Side-chain swaps in a nanobody against a copper-binding protein

The target is a copper-binding protein from Roseobacteraceae: MYNSVRKTAMVSVTVGLVLSAGSAVAQTHYVLIHDRGFFPAVTYLQPGDKVQFTNEASDVRSILGDRKSWKSGNMSRGQTFTYPVDSKTPLQFVATGETRYGEVSYTGEISFAAPPLSE

The starting nanobody, numbered sequentially along its chain: DVQLVESGGGLVQAGGSLRLSCAASGFTFNIPQSYWGRQAPGKGREWVSGIVVYGLQKAYASSVKGRFTISRDNAKNTLYLQMNNLKPEDTALYYCARYVSENKDKPKFYWGQGTQVTVSS

The predicted pose of the binder on its target:
Amino acid sequence: MYNSVRKTAMVSVTVGLVLSAGSAVAQTHYVLIHDRGFFPAVTYLQPGDKVQFTNEASDVRSILGDRKSWKSGNMSRGQTFTYPVDSKTPLQFVATGETRYGEVSYTGEISFAAPPLSE
Amino acid sequence: DVQLVESGGGLVQAGGSLRLSCAASGFTFNIPQSYWGRQAPGKGREWVSGIVVYGLQKAYASSVKGRFTISRDNAKNTLYLQMNNLKPEDTALYYCARYVSENKDKPKFYWGQGTQVTVSS
């Protein structure tokens, strides 16, 4: 979605608001839950955006925001869960699940920082 | 009006290598998140690897980590999967995928038709 400014190794000339040029329109960022991780592992977004998780793992997964600040509940394969993000949303979240081979747990993150330059 | 076309599959002996390609057809096309998935006969879909363009994040299923490498050529708008040290259990239909947002951010996986990889023992 927001795309043109971040394609170059250009030094950001503005202290903190460069990426807010499109901030009037909330964006949805998509995160895949796979068997042992989130993809992307770090989602770069702005307060006011949303994150939509899709469970593509083999088994049920649940997601908890850090310190149990929010939760998805159980998600079967193919189910989605959308969480609106604000400036107070904790940065980390954890997926948990129980498989035929035992429990799994792994962490994902959101970041309000500018995404790294492509390279 | 944008299509994903996979190629590079074939028959290879165990231990061999293949390089899969996924070309996007479309002139103003930008896919911030791209994936490879596979489906073996009689099994469900399995996520294999993903790449995020803006953050250079790459991830791999544990079954392929260290053997497969995902990459992207931005100039050609093409996604690659280099598969080394192939095993019979890697036999599957391999496809690239993207999220397609429909009706106010309801994403849907769009999977191409795929390219067959067959690894003989």

However plausible they look, all structures and binding effects here are computed predictions, not measurements.

Q: In the binder's CDR2, V52 rests on target F39 and P40, and Y54 on Y44 and P115. In CDR3, S101 grazes target Y30. Classify the predicted effect of V52→A, Y54→S and S101→G on binding as increased, decreased or unchanged.

A: Decreased, and greatly, so the starting design remains the reference. No reliable pose emerges. Shrinking two packing side chains probably removes buried surface, though the swaps cannot be judged separately.

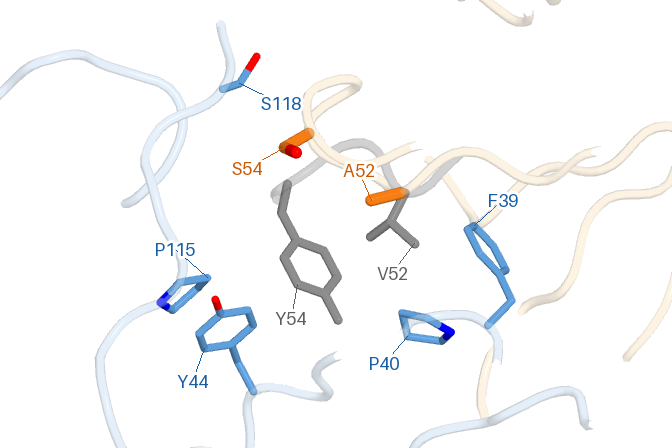
Y54→S and V52→A on the reference pose near target F39, P40, Y44 and P115, with old side chains gray, new ones orange and target residues blue. Here and below, any dashes link polar atoms that lie close in one sampled model; the text follows the consensus of the predictions, so the two can differ.

Q: Binder G55, in CDR2, just reaches target P116. Say we engineer in G55→A. Gain, loss or no real change in predicted binding?

A: Gain, and this becomes the reference. Alanine only brushes target P115 and P116, but the pose shifts: binder I31 meets target Y30, while binder Y54 leaves P115 and Q57 loses its hydrogen bond to the target A41 backbone. The methyl group may act by restricting the loop's shape.

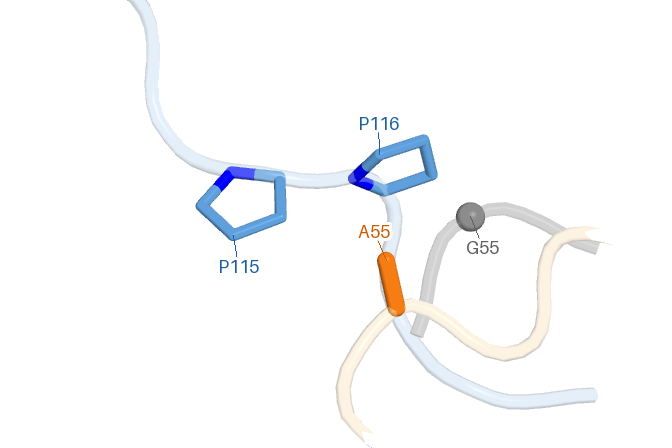
G55→A beside target P115 and P116.

Q: Binder I51, in CDR2, has only marginal contact with target F39. Say what I51→T does to the modelled interaction.

A: It loosens the interaction, and the pose becomes uncertain. So little contact hardly explains this; a polar threonine may support the nanobody's own core less well.

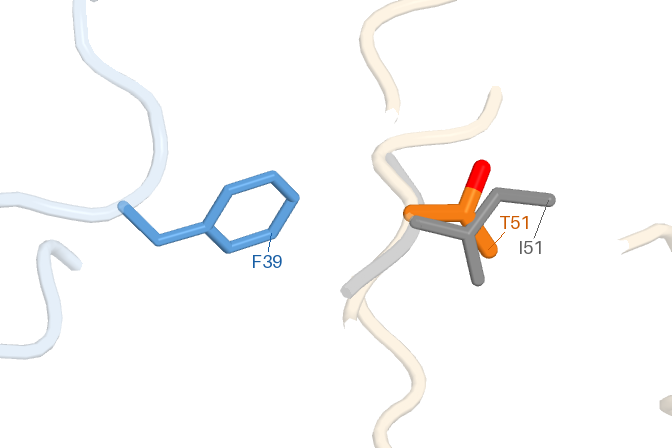
I51→T near target F39.

Q: Binder G50 skims target F39, A55 skims P115 and P116, and CDR3's F109 lies against target L32 and E56. Weaker or stronger in prediction: the binder with G50→K, A55→Q and F109→Y?

A: Much weaker, with no dependable pose. A long, charged lysine may not fit beside the target's F39 ring, but the other swaps could contribute.

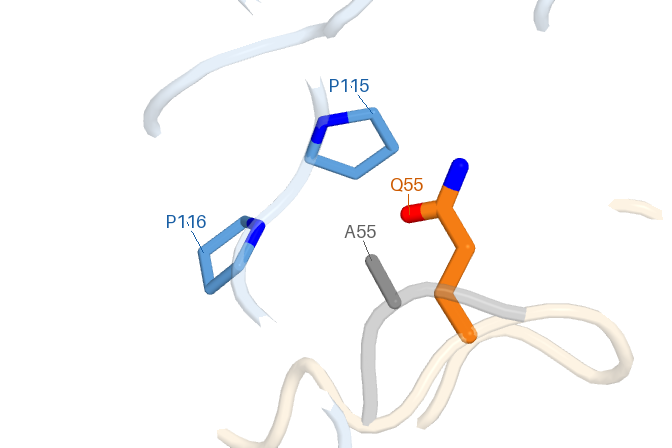
A55→Q on the reference pose, by target P115 and P116.

Q: Binder K58, in CDR2, grazes target F39, and P107, in CDR3, sits against target Y30. Do K58→I and P107→G compromise predicted binding relative to the reference?

A: Yes, they compromise it, and the binder cannot be placed with confidence. Trading rigid proline for flexible glycine may unsettle CDR3 in this particular background.

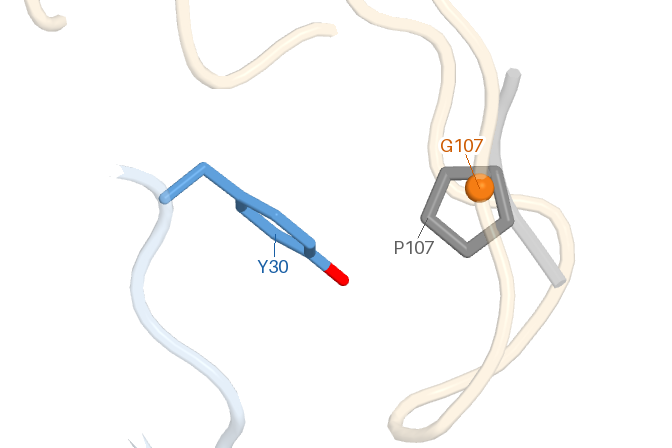
P107→G next to target Y30.

Q: Binder Y35, in CDR1, covers target L32 and F39. Is the Y35→I variant expected to be a stronger binder?

A: No, it is predicted to be weaker. Isoleucine keeps both partners and binder Q57 regains its bond to target A41, but binder I31 leaves target Y30 and binder Y99 loses a hydrogen bond to target T54. The cost may lie in these indirect changes.

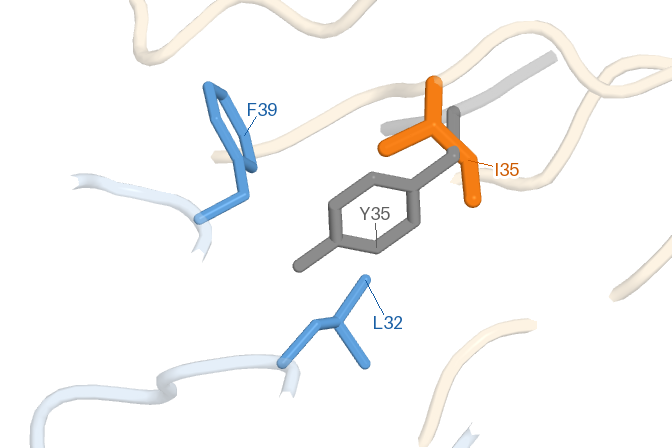
Y35→I with target L32 and F39.

Q: Binder Q33, in CDR1, hydrogen-bonds to the backbone of target Y30, and L56, in CDR2, leans on target S118. Classify the computed effect of Q33→L and L56→G on binding as increased, decreased or unchanged.

A: Decreased. L33 settles on target F39, and G56 hardly reaches S118. Binder P32 replaces I31 against target Y30, while binder Y35 and Y99 lose target F39 and T54, respectively. Leucine's side chain cannot hydrogen-bond to a strand, a likely cost, although Q33→L is not tested alone.

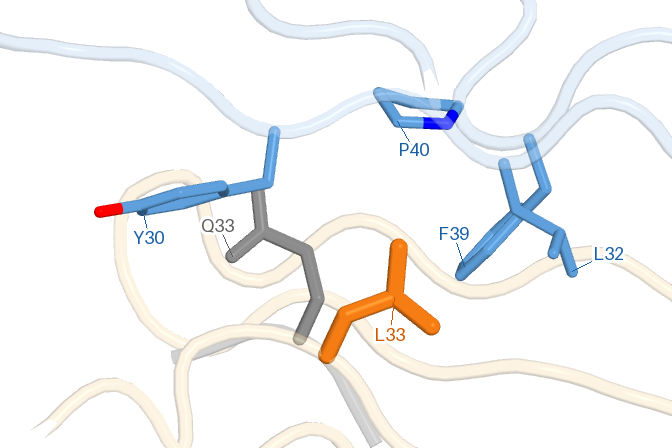
Q33→L among target Y30, L32, F39 and P40.

Q: Binder Q33 bonds to the target Y30 backbone, while CDR3's Y99 lies against that residue and bonds to target T54. Say we introduce Q33→A and Y99→I. Gain, loss or no real change in modelled binding?

A: A large loss, leaving no trustworthy pose. Neither new side chain can form hydrogen bonds, which probably weakens the hold on these target strands.

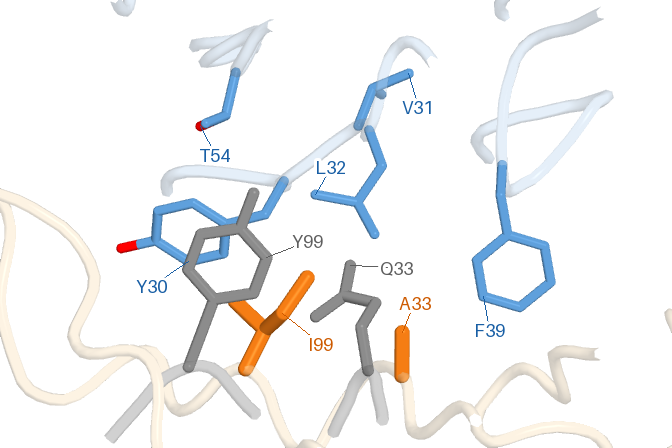
Y99→I and Q33→A near target Y30, L32, F39 and T54.

Q: Binder G50 and V52 lie by target F39, with V52 also on P40, and binder F109 meets target L32 and E56. Say what G50→L, V52→L and F109→L do to the predicted interaction.

A: They loosen it severely, and no convincing pose remains. Two larger side chains may overcrowd the space around target F39.

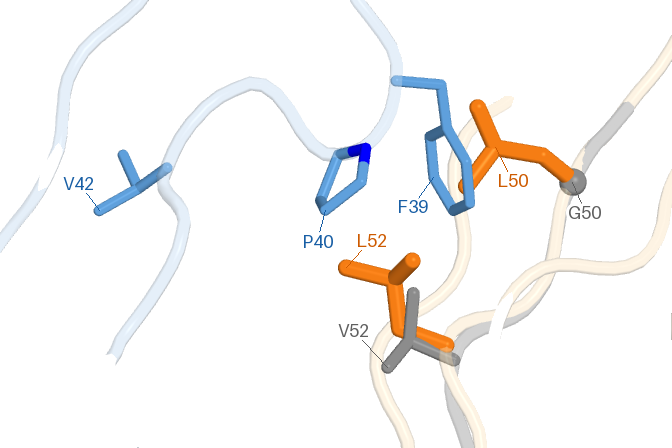
V52→L and G50→L on the reference pose, with target F39, P40 and V42.

Q: Binder A55 brushes target P115 and P116, and binder F109 contacts target L32 and E56. Weaker or stronger, as modelled: the binder with A55→T and F109→L?

A: Stronger, and both swaps enter the reference. T55 nestles against target P115, L109 retains only E56, and binder Q57 gains contact with target Y44. Threonine may fill the space by the proline better, but neither swap is isolated.

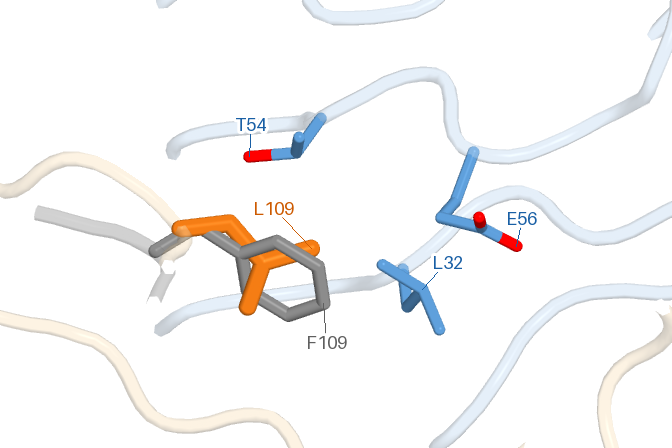
F109→L near target L32, T54 and E56.

Q: Binder Q33 now both touches target Y30 and bonds to its backbone, and A59, in CDR2, sits on target F39. Do Q33→R and A59→K compromise expected binding?

A: Yes, badly, and the model finds no clear pose. Long, positively charged side chains probably suit neither the close fit along the strand nor the nonpolar patch at target F39.

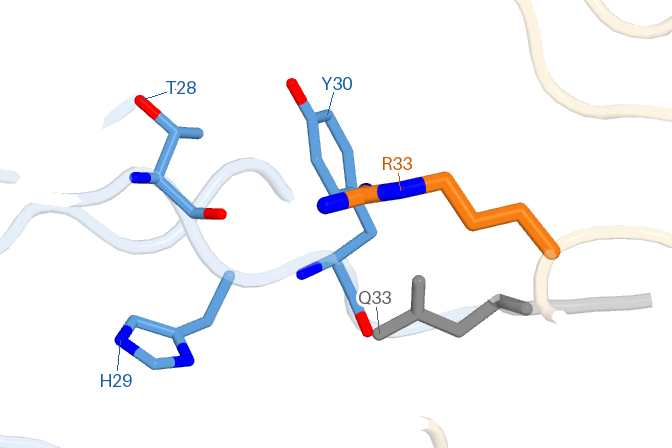
Q33→R on the reference pose, beside target T28, H29 and Y30.

Q: Binder Y54 now has no steady partner, while binder L56 rests on target S118 and E119. Is the variant with Y54→V and L56→G predicted to bind more strongly?

A: No, it is predicted to bind about as well, and the reference stands. V54 finds no lasting contact either, and G56 only skims target S118. Packing against the target's tail seems to be worth little.

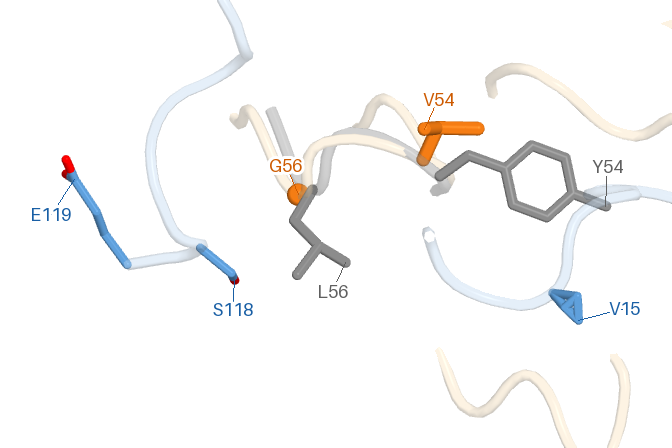
L56→G and Y54→V with target V15, S118 and E119.

Q: Binder K58 lightly touches target F39 and E119. Classify the predicted effect of K58→I alone on binding as increased, decreased or unchanged.

A: Unchanged, so the swap is not kept. Isoleucine still grazes target F39, and the lysine's charge near E119 apparently adds little.

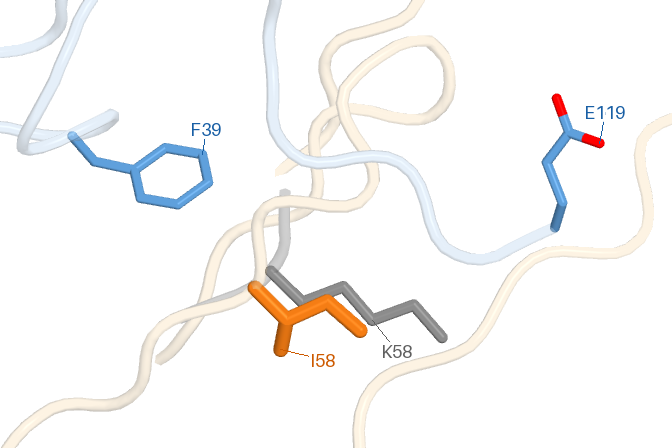
K58→I near target F39 and E119.

Q: Binder Y54 lacks a stable contact, Y99 lies on target Y30, and L109 on target E56. Say we build in Y54→D, Y99→T and L109→V. Gain, loss or no real change in computed binding?

A: A heavy loss, with no credible pose. Smaller CDR3 side chains may leave the target poorly covered. Both variants that replace binder Y99 fare very badly, which points to its ring without isolating it.

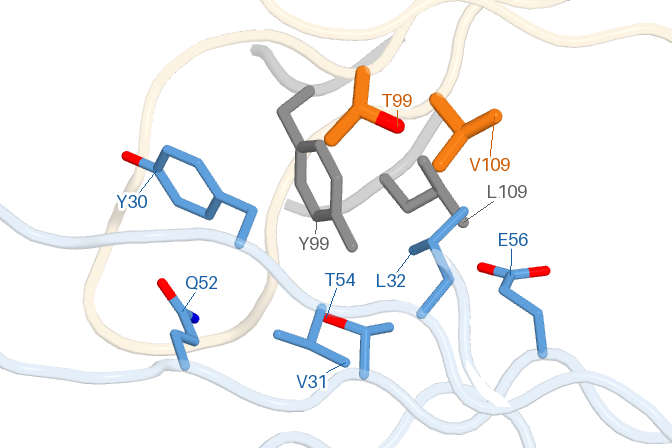
Y99→T and L109→V facing target Y30, L32, T54 and E56.

Q: Binder Y35 spans target L32 and F39, and binder K58 just reaches target F39 and E119. Say what Y35→L and K58→W do to the modelled interaction.

A: Nothing notable; the interaction holds and the reference stays. L35 keeps both partners, and W58 merely brushes target F39. Position 35 seems not to require a ring. Leucine may fit better than the β-branched isoleucine, though the backgrounds differ.

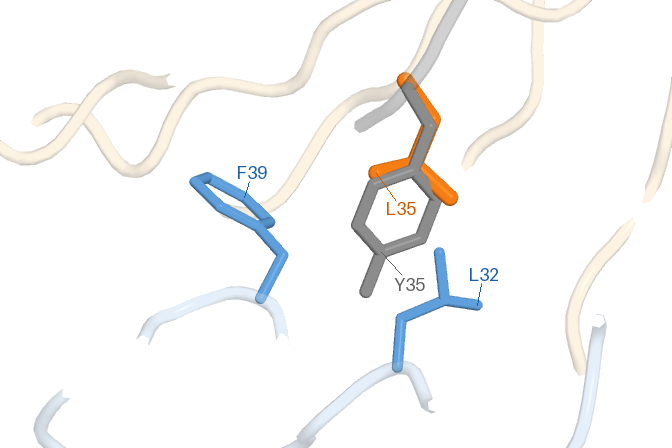
Y35→L against target L32 and F39.

Q: Binder L56 lies on target S118 and E119, K58 skims F39 and E119, and P107 presses on Y30. Weaker or stronger in prediction: the binder with L56→G, K58→I and P107→G?

A: Stronger, and all three carry forward. G56 and I58 make only faint contact, but the G107 backbone hydrogen-bonds to target Y30 and Q52. Binder D105 gains a salt bridge to target K50, and binder P32 replaces I31 on target Y30.

Glycine has the backbone NH that proline lacks and may let CDR3 settle along the target's strands. Yet K58→I with P107→G hurts an earlier reference, so any benefit appears to depend on the rest of the binder.

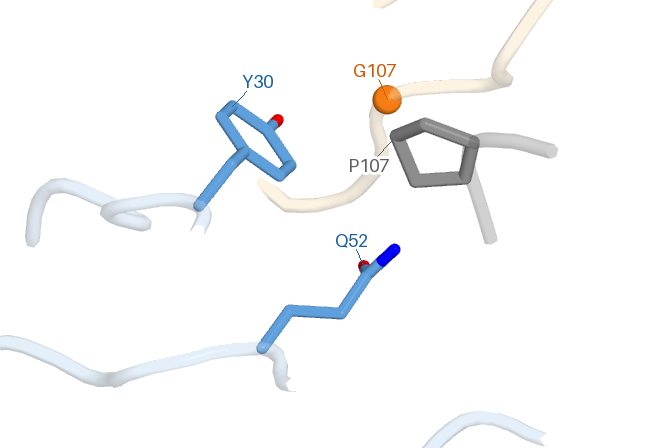
P107→G beside target Y30 and Q52.

Q: Binder G107 bonds through its backbone to target Y30 and Q52. Does G107→V compromise predicted binding relative to the reference?

A: No, it matches the reference, which is retained. Valine rests on target Y30 instead, binder I31 returns there in place of P32, and the salt bridge to target K50 disappears. Nonpolar packing may offset the lost polar contacts.

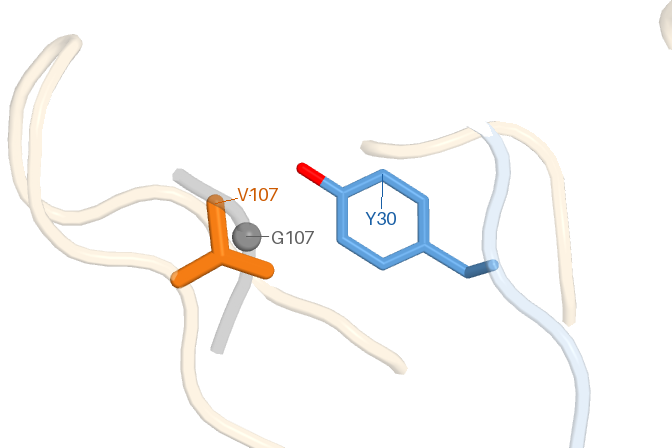
G107→V next to target Y30.

Q: Binder Q57, in CDR2, hydrogen-bonds to the backbone of target V42 and lies against Y44. Is the Q57→E variant a stronger binder in the model?

A: No, it is predicted to be far weaker. Glutamate moves to target F39 and P40 and bonds to the A41 backbone instead. Glutamine's amide can donate a hydrogen bond and a carboxylate cannot; losing that ability while partly burying a charge is the likely cause.

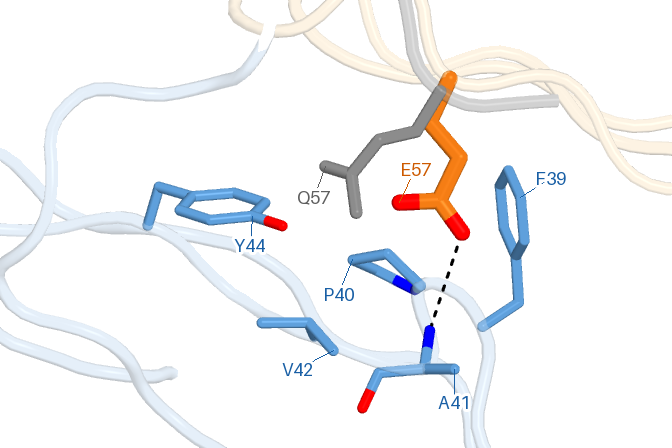
Q57→E among target F39, P40, A41, V42 and Y44.

Q: Binder G56 grazes target S118, D105 in CDR3 pairs with target K50, and G107 bonds to target Y30 and Q52. Classify the expected effect of G56→H, D105→Y and G107→S on binding as increased, decreased or unchanged.

A: Unchanged, and none is kept. H56 meets target S118, Y105 meets V25, and S107 touches Y30 while keeping a backbone bond to it. These contacts may balance the loss of the salt bridge and of those from binder P32, Y35 and Y99 to target Y30, F39 and T54, respectively.

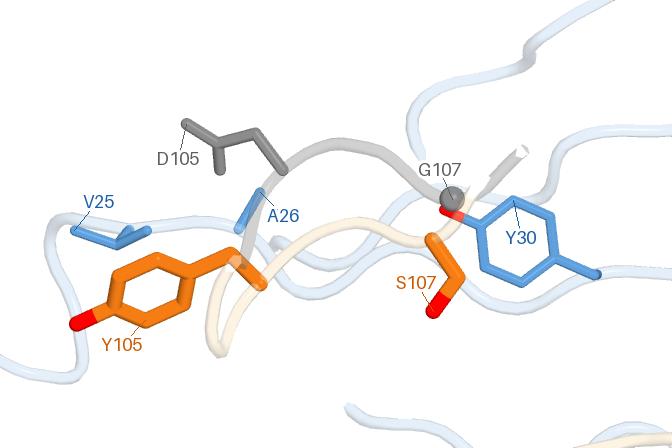
D105→Y and G107→S near target V25, A26 and Y30, with the reference laid onto the variant's pose.

The best design overall carries G55→T, L56→G, K58→I, P107→G and F109→L. It has a confidently modelled interface and is predicted to bind far better than the start. Its sequence is: DVQLVESGGGLVQAGGSLRLSCAASGFTFNIPQSYWGRQAPGKGREWVSGIVVYTGQIAYASSVKGRFTISRDNAKNTLYLQMNNLKPEDTALYYCARYVSENKDKGKLYWGQGTQVTVSS

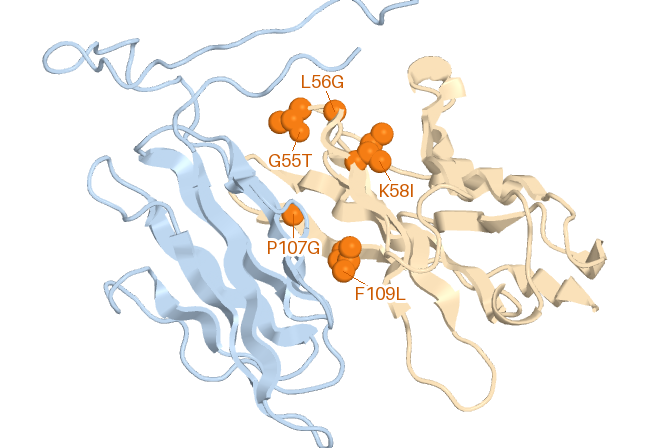
The final complex, with the target pale blue, the binder pale orange and side chains that differ from the start as orange spheres.

The predictions favor a binder that covers the target's Y30, L32 and F39 with nonpolar surface and hydrogen-bonds to the nearby backbone. The clearest preference is a neutral glutamine at binder 57, bonding to target V42. Combined swaps also support keeping binder Q33 and Y99 at target Y30, and compact G50, V52 and A59 around target F39. Binder W47 on target F39 and R45 paired with target E56 belong to the interface but are untested.

Within the binder, the predictions also favor isoleucine at 51, tyrosine or leucine at 35, and threonine at 55 together with leucine at 109. In the final background, position 107 accepts glycine, valine or serine, while 56 and 58 appear tolerant. They disfavor glutamate at 57, and variants that crowd target F39 with bulk or charge from 50, 52 or 59, or that give up Q33 or Y99.